# Fitting a Nanobody to a Helical Protein Surface

A helical surface that mixes oily, aromatic and polar side chains poses a double problem: a binder must cover the nonpolar atoms while leaving the polar ones access to water or hydrogen-bond partners. Here that surface belongs to the UPF0237 protein IV41_GL000457 from Limosilactobacillus, and the binder is a nanobody.

Target sequence: MKAIVTTVGQDQVGIIAGVSQYLAQAHINILDVTQTIMAGYFTMMMAVEVPAGADFTQLATELTSLGHTLGVEINLRNEQLYRAMHQLEG

Starting nanobody: EVQLLESGGGLVQPGGSLRLSCAASGFTLSDGMMSWVRQAPGKGPEWVSGILGRVGPIYYAASVKGRFTISRDNSKNTLYLQMNSLRAEDTAVYYCARDAGTGDEYDSDPRGQGTLVTVSS

Backbone model:
Amino acid sequence: MKAIVTTVGQDQVGIIAGVSQYLAQAHINILDVTQTIMAGYFTMMMAVEVPAGADFTQLATELTSLGHTLGVEINLRNEQLYRAMHQLEG
Amino acid sequence: EVQLLESGGGLVQPGGSLRLSCAASGFTLSDGMMSWVRQAPGKGPEWVSGILGRVGPIYYAASVKGRFTISRDNSKNTLYLQMNSLRAEDTAVYYCARDAGTGDEYDSDPRGQGTLVTVSS
Repeated sequence: MKAIVTTVGQDQVGIIAGVSQYLAQAHINILDVTQTIMAGYFTMMMAVEVPAGADFTQLATELTSLGHTLGVEINLRNEQLYRAMHQLEG
Repeated sequence: EVQLLESGGGLVQPGGSLRLSCAASGFTLSDGMMSWVRQAPGKGPEWVSGILGRVGPIYYAASVKGRFTISRDNSKNTLYLQMNSLRAEDTAVYYCARDAGTGDEYDSDPRGQGTLVTVSS
């Protein structure tokens, strides 16, 4: 299942490493990454592949907890829902 | 009711070791992030280490990495911090803290009374 992980917050050492460590241990493959620093704010979007049978709600709450620890906001969204929401601008 | 009880602190010489325990009740340790946070006299709280979720990725602050080891025993609902090669700068009250990830990013309220670690020659 494809999903989007968004990470936003103040730029700090270890954000990418911390998020990547979680994804690797959860067996979530990273397919693509876009990252930028805008006015001191770290912003990152990852396209990921979540294993079949994974508990999406649990992954989302764990990523939220990780975000609090890293000092950033991390959200996990289904790619199909994410794309539908952004394609409605027509 | 969520309750956390820290123990295992004490007076130790530099280079010594201590093992802290955090007995938890009212929730399952693998639900969200469990952390050790310390507060030295006259300073703000400093996050030390955490273990996340059922998968259990482990995170350490740079100041303690390689010296401290976080672990948990889910059957006893207990979190541990093994502290080795202790330094004077590690002197602080140590608390365990829970973050269930259910929305409030500033909610770190469930803490016990803490356990004092003093590192002095």

All structures and outcomes are computed rather than measured, so real binding may differ. Numbering is sequential along each chain and follows no antibody scheme.

Initially, the binder's CDR2 loop sets Leu52, Arg54, Val55, Pro57 and Tyr59 against the helices bearing target Tyr22 and Leu66. Binder Met33 in CDR1 and Trp47 in the framework meet target Thr69, while Asp99 in CDR3 engages target Ser65 and His68. Substitutions are carried forward only when they improve on the best design so far.

## CDR2 and the CDR3 periphery

With Gly53Ser and Glu105Asp in place, predicted binding is weaker than for the starting design. Binder Gly53 only grazes target Glu62, as binder Glu105 does target His68. The new design cannot be placed reliably on the target, and these faint contacts do not explain why.

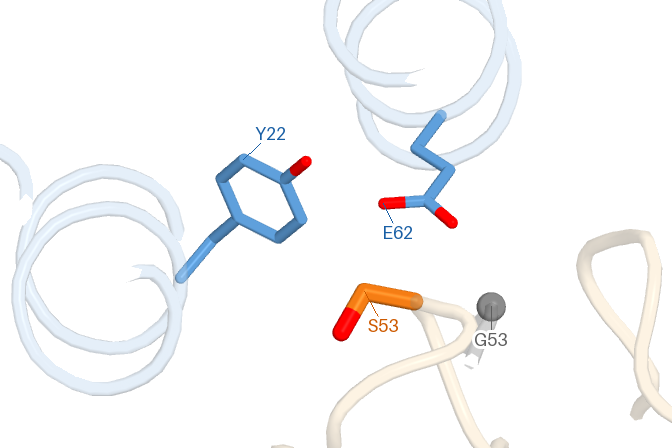
Gly53Ser overlaid on the earlier pose, with the old residue gray, the new one orange, and target Tyr22 and Glu62 blue. Only one of the repeated predictions is pictured each time, with dashes for its possible hydrogen bonds; the text follows the consensus of the predictions, so the two can differ.

Swapping in Pro57Asn and Thr102Arg is expected to make a stronger binder than the start. Asn57 keeps proline's packing against target Tyr22 and Gln25 and adds a hydrogen bond to Gln25. Arg102 brushes target Thr61, whereas threonine has no lasting contact. Either substitution could be responsible, and both enter the best design so far.

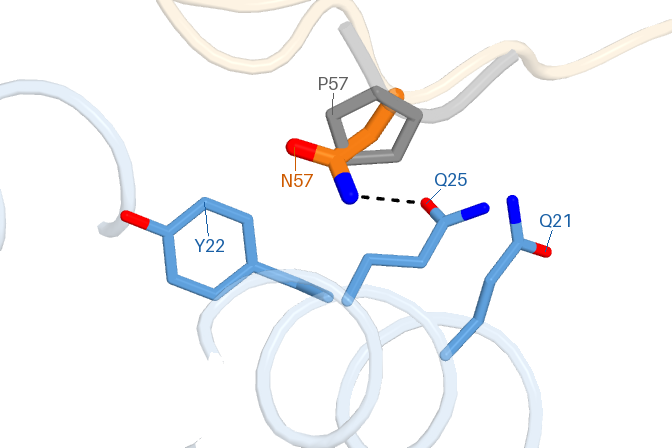
Pro57Asn beside target Gln21, Tyr22 and Gln25.

## CDR2 across the helices

The binder bearing Leu52Ile is predicted to stick far less well than the best design so far. Leu52 nestles against target Tyr22, Glu62 and Leu66, but isoleucine yields no dependable binding arrangement. Both side chains are nonpolar and equal in size, so branching next to the backbone probably spoils the fit.

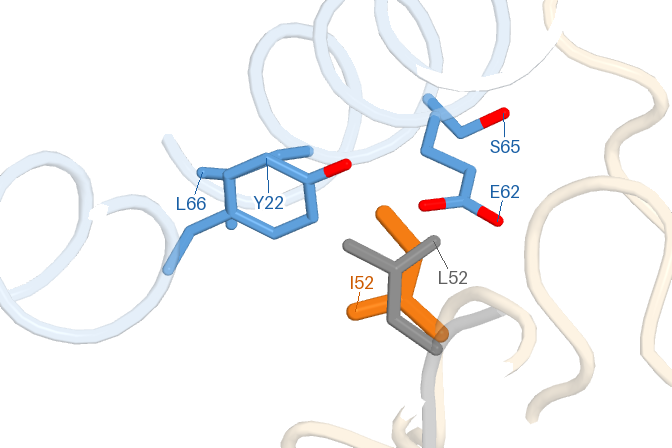
Leu52Ile among target Tyr22, Glu62, Ser65 and Leu66.

With Val55Ser in place, modelled binding is far weaker than for the best design so far. Valine rests against target Gln25, while the serine design has no well-defined position. A small hydroxyl-bearing side chain may offer too little nonpolar surface here.

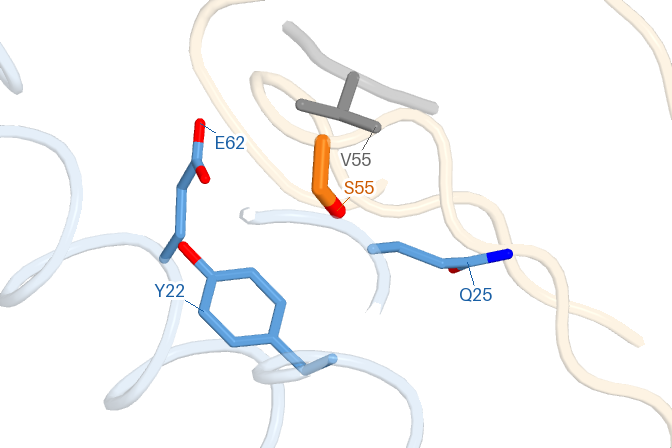
Val55Ser overlaid on the earlier pose, near target Tyr22, Gln25 and Glu62.

Swapping in Leu52Val and Gly53Lys is expected to leave a far weaker binder. Valine shortens the side chain that reaches target Tyr22 and Leu66, and lysine adds bulk beside target Glu62. No reliable complex emerges to show whether lost packing or crowding matters more.

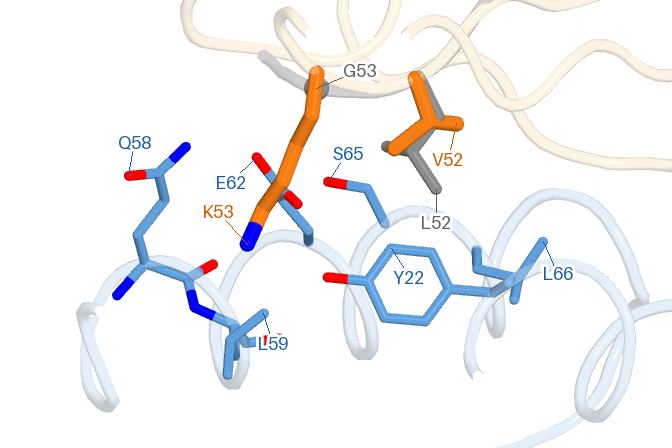
Leu52Val and Gly53Lys overlaid on the earlier pose, near target Tyr22, Glu62 and Leu66.

The binder bearing Arg54Lys and Tyr59Arg is predicted to hold far less well than the best design so far. Arg54 packs against and hydrogen-bonds to target Gln58. Tyr59 lies against target Gly18, Gln21 and Leu66 and hydrogen-bonds to the Gly18 backbone. The new complex is uncertain, but losing either the guanidinium group at 54 or the ring at 59 could be costly.

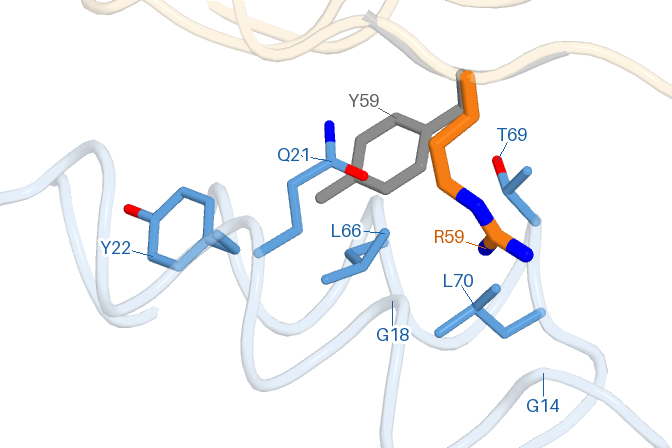
Tyr59Arg overlaid on the earlier pose, near target Gly18, Gln21 and Leu66.

With Asn57Tyr and Asp99Asn in place, computed binding is far weaker. A bulky ring replaces the amide bonded to target Gln25, and a neutral amide replaces the carboxylate bonded to target His68. The design finds no convincing placement, and the two effects cannot be separated.

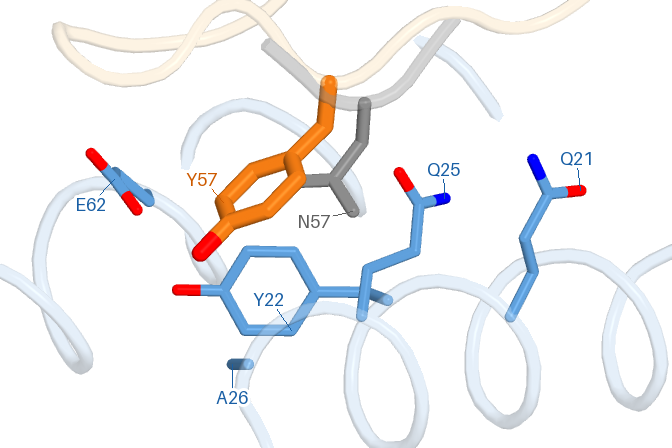
Asn57Tyr near target Gln21, Tyr22 and Gln25.

Swapping in Gly53Asp and Arg54Leu is expected to give a far weaker binder than the best design so far. Together they put an acid near target Glu62 and remove the side chain that hydrogen-bonds to target Gln58. Charge repulsion is plausible, although there is no trustworthy structure to support it.

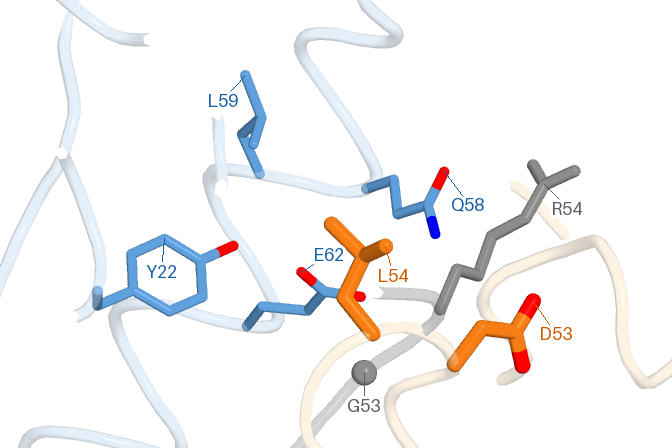
Gly53Asp and Arg54Leu near target Tyr22, Gln58, Leu59 and Glu62.

## The patch around target Tyr22

The binder bearing Asn57Lys is predicted to stick far less well than the best design so far. Asparagine fits against target Tyr22 and Gln25, whereas lysine leaves the docking unresolved. Its long, charged side chain may be hard to accommodate where water is partly excluded.

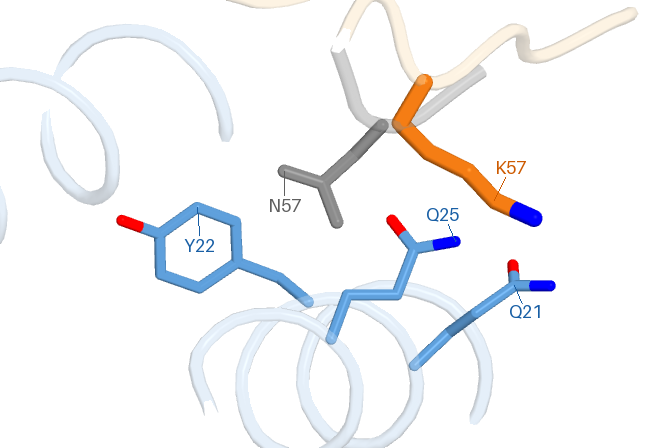
Asn57Lys beside target Gln21, Tyr22 and Gln25.

With Asn57Val in place, predicted binding is far stronger than for the best design so far. Valine gives up the hydrogen bond to target Gln25 but packs against Gln21 as well as Tyr22 and Gln25. An interfacial hydrogen bond often gains little because it replaces bonds to water, so covering the ring and the glutamine methylene groups is probably worth more. Val57 is carried forward with Arg102.

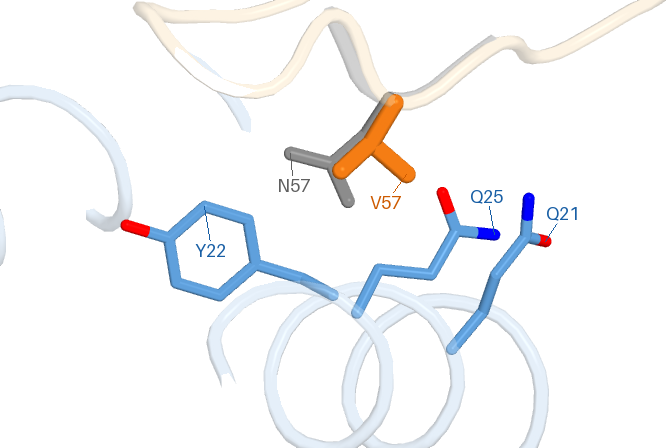
Asn57Val beside target Gln21, Tyr22 and Gln25.

Swapping in Val57Asn and Arg102Ser is expected to leave a far weaker binder. The hydrogen bond to target Gln25 returns, but packing against target Gln21 and the light touch on Thr61 disappear. The preceding comparison suggests that position 57 accounts for much of the loss.

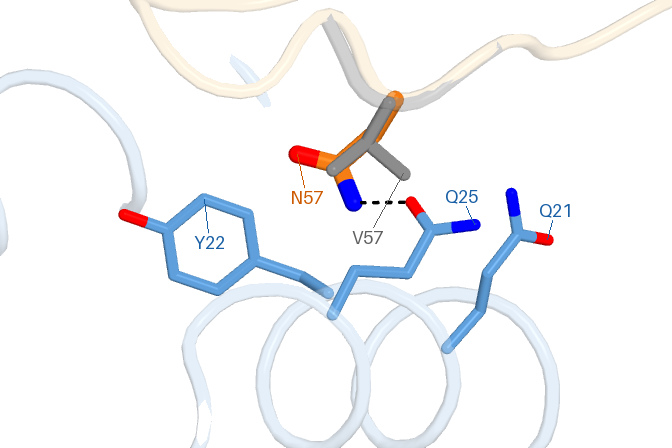
Val57Asn beside target Gln21, Tyr22 and Gln25.

The binder bearing Leu52His and Tyr59Ser is modelled as holding far less well than the best design so far. Both original side chains cover target Leu66. Histidine is more polar than leucine and serine lacks tyrosine's reach, which may be why no clear binding mode appears.

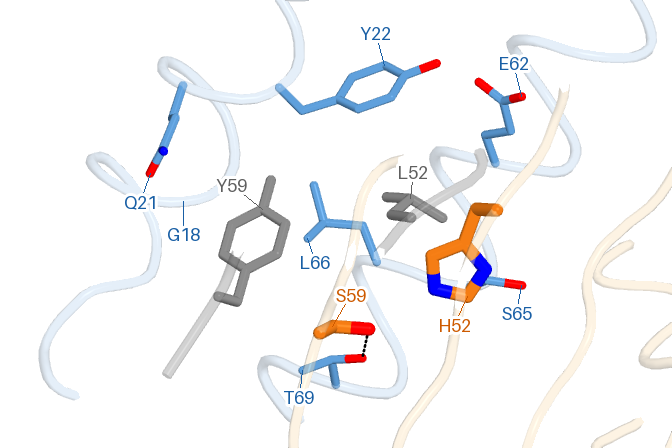
Leu52His and Tyr59Ser near target Gly18, Tyr22 and Leu66.

## Around target Ser65, Leu66 and His68

With Arg54Leu and Asp99Glu in place, computed binding is far weaker than for the best design so far. Leu54 keeps the backbone hydrogen bond to target Glu62 and lies against Gln58. Glu99, one methylene longer than aspartate, loses the packing against target Ser65 and His68 and the bond to His68. Binder Val55 also leaves target Gln25, and a backbone bond to Ser65 passes from binder Gly101 to Met33, suggesting a wider shift.

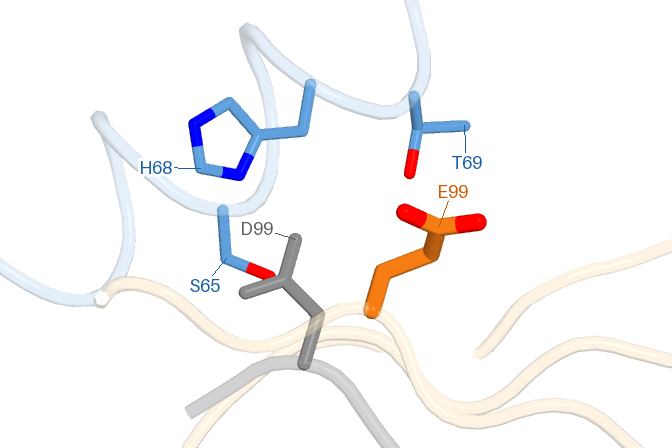
Asp99Glu beside target Ser65, His68 and Thr69.

Swapping in Tyr59Phe and Asp99Asn is expected to make a far weaker binder. Phenylalanine still covers target Gln21 and Leu66 but has no hydroxyl for the Gly18 backbone. Asn99 hydrogen-bonds to target Ser65 and lets go of His68. Binder Met33 again replaces Gly101 in bonding to Ser65, and it loses target Leu66. Either substitution could drive the decline.

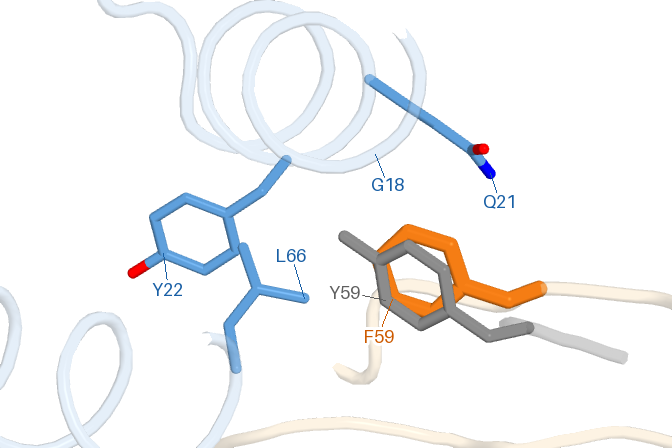
Tyr59Phe among target Gly18, Gln21, Tyr22 and Leu66.

The binder bearing Leu52Phe and Arg102His is predicted to stick far less well than the best design so far. Its orientation on the target is uncertain. A ring may overfill leucine's space beside target Tyr22, Glu62 and Leu66, though the change near target Thr61 could also contribute.

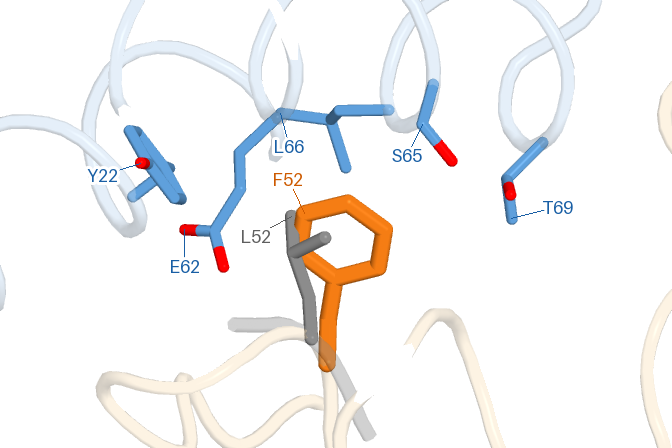
Leu52Phe among target Tyr22, Glu62 and Leu66.

## The CDR3 loop and the interface rim

With Val57Ala and Gly103Pro in place, modelled binding is weaker than for the best design so far. Alanine only skims target Gln21, Tyr22 and Gln25, although binder Val55 gains contact with target Ala26. Position 103 makes no persistent contact in either design. Thinner packing is a likely cause, but proline could also constrain CDR3.

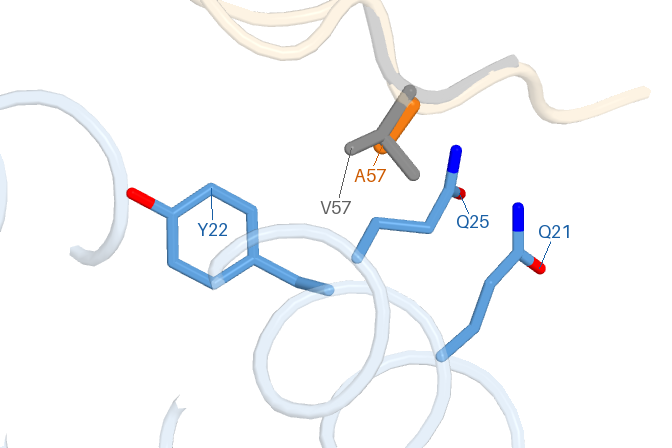
Val57Ala beside target Gln21, Tyr22 and Gln25.

Swapping in Val55Glu and Gly101Ala is expected to leave a weaker binder. Glu55 trades valine's packing against target Gln25 for glancing contacts with Gln25, Ala26 and His27. Ala101 loses glycine's backbone hydrogen bond to target Ser65 and merely grazes His68 and Thr69. Both sites appear to loosen.

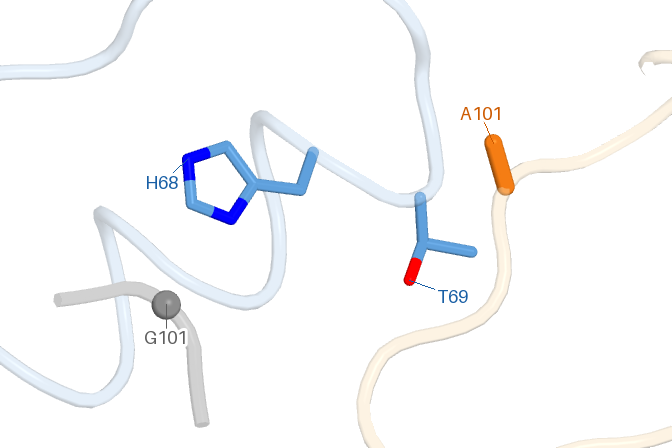
Gly101Ala near target His68 and Thr69, with the earlier binder overlaid on the new pose.

The binder bearing Leu29Val and Ala100Ser is predicted to stick better than the best design so far, and both substitutions are kept. Position 29 in CDR1 has no stable target contact before or after, and Ser100 brushes target Thr61 and Ser65 just as alanine does. Binder Asp99 and Gly101 even lose their backbone bonds to Ser65, so the contacts do not explain the gain.

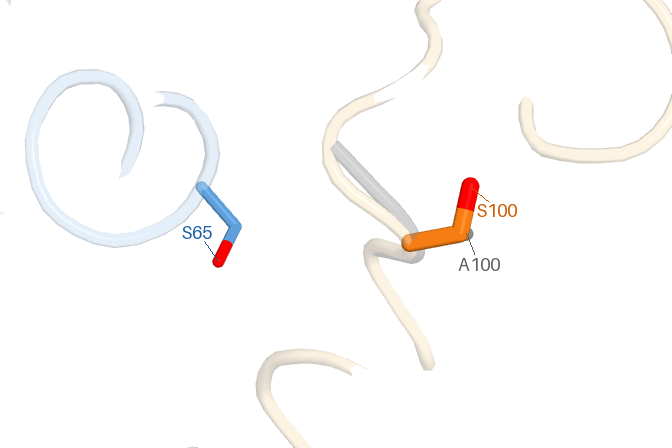
Ala100Ser beside target Ser65.

## The whole interface

The best design overall carries Leu29Val, Pro57Val, Ala100Ser and Thr102Arg. Its interface is modelled with confidence, and its predicted binding is far stronger than that of the start.

Final nanobody: EVQLLESGGGLVQPGGSLRLSCAASGFTVSDGMMSWVRQAPGKGPEWVSGILGRVGVIYYAASVKGRFTISRDNSKNTLYLQMNSLRAEDTAVYYCARDSGRGDEYDSDPRGQGTLVTVSS

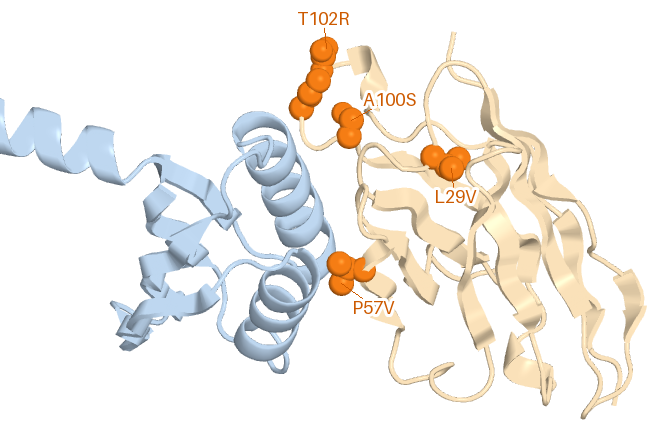
The final complex, with the target pale blue, the binder pale orange and side chains that differ from the start as orange spheres.

The predictions favor a closely fitted, largely nonpolar CDR2. Single substitutions give the clearest evidence: leucine at 52 against target Tyr22, Glu62 and Leu66, valine at 55 against target Gln25, and valine at 57 across target Gln21, Tyr22 and Gln25. Binder Met33 and Trp47 add packing against target Thr69 but remain untested.

Paired substitutions suggest, less firmly, keeping glycine at 53 and three polar partners: Tyr59 for the target Gly18 backbone, Arg54 for target Gln58, and the short carboxylate of Asp99 for target His68. The predictions disfavor reshaping the leucine at 52, putting a polar residue at 55 or 57, and giving up the hydrogen bonds to target Gly18 and His68.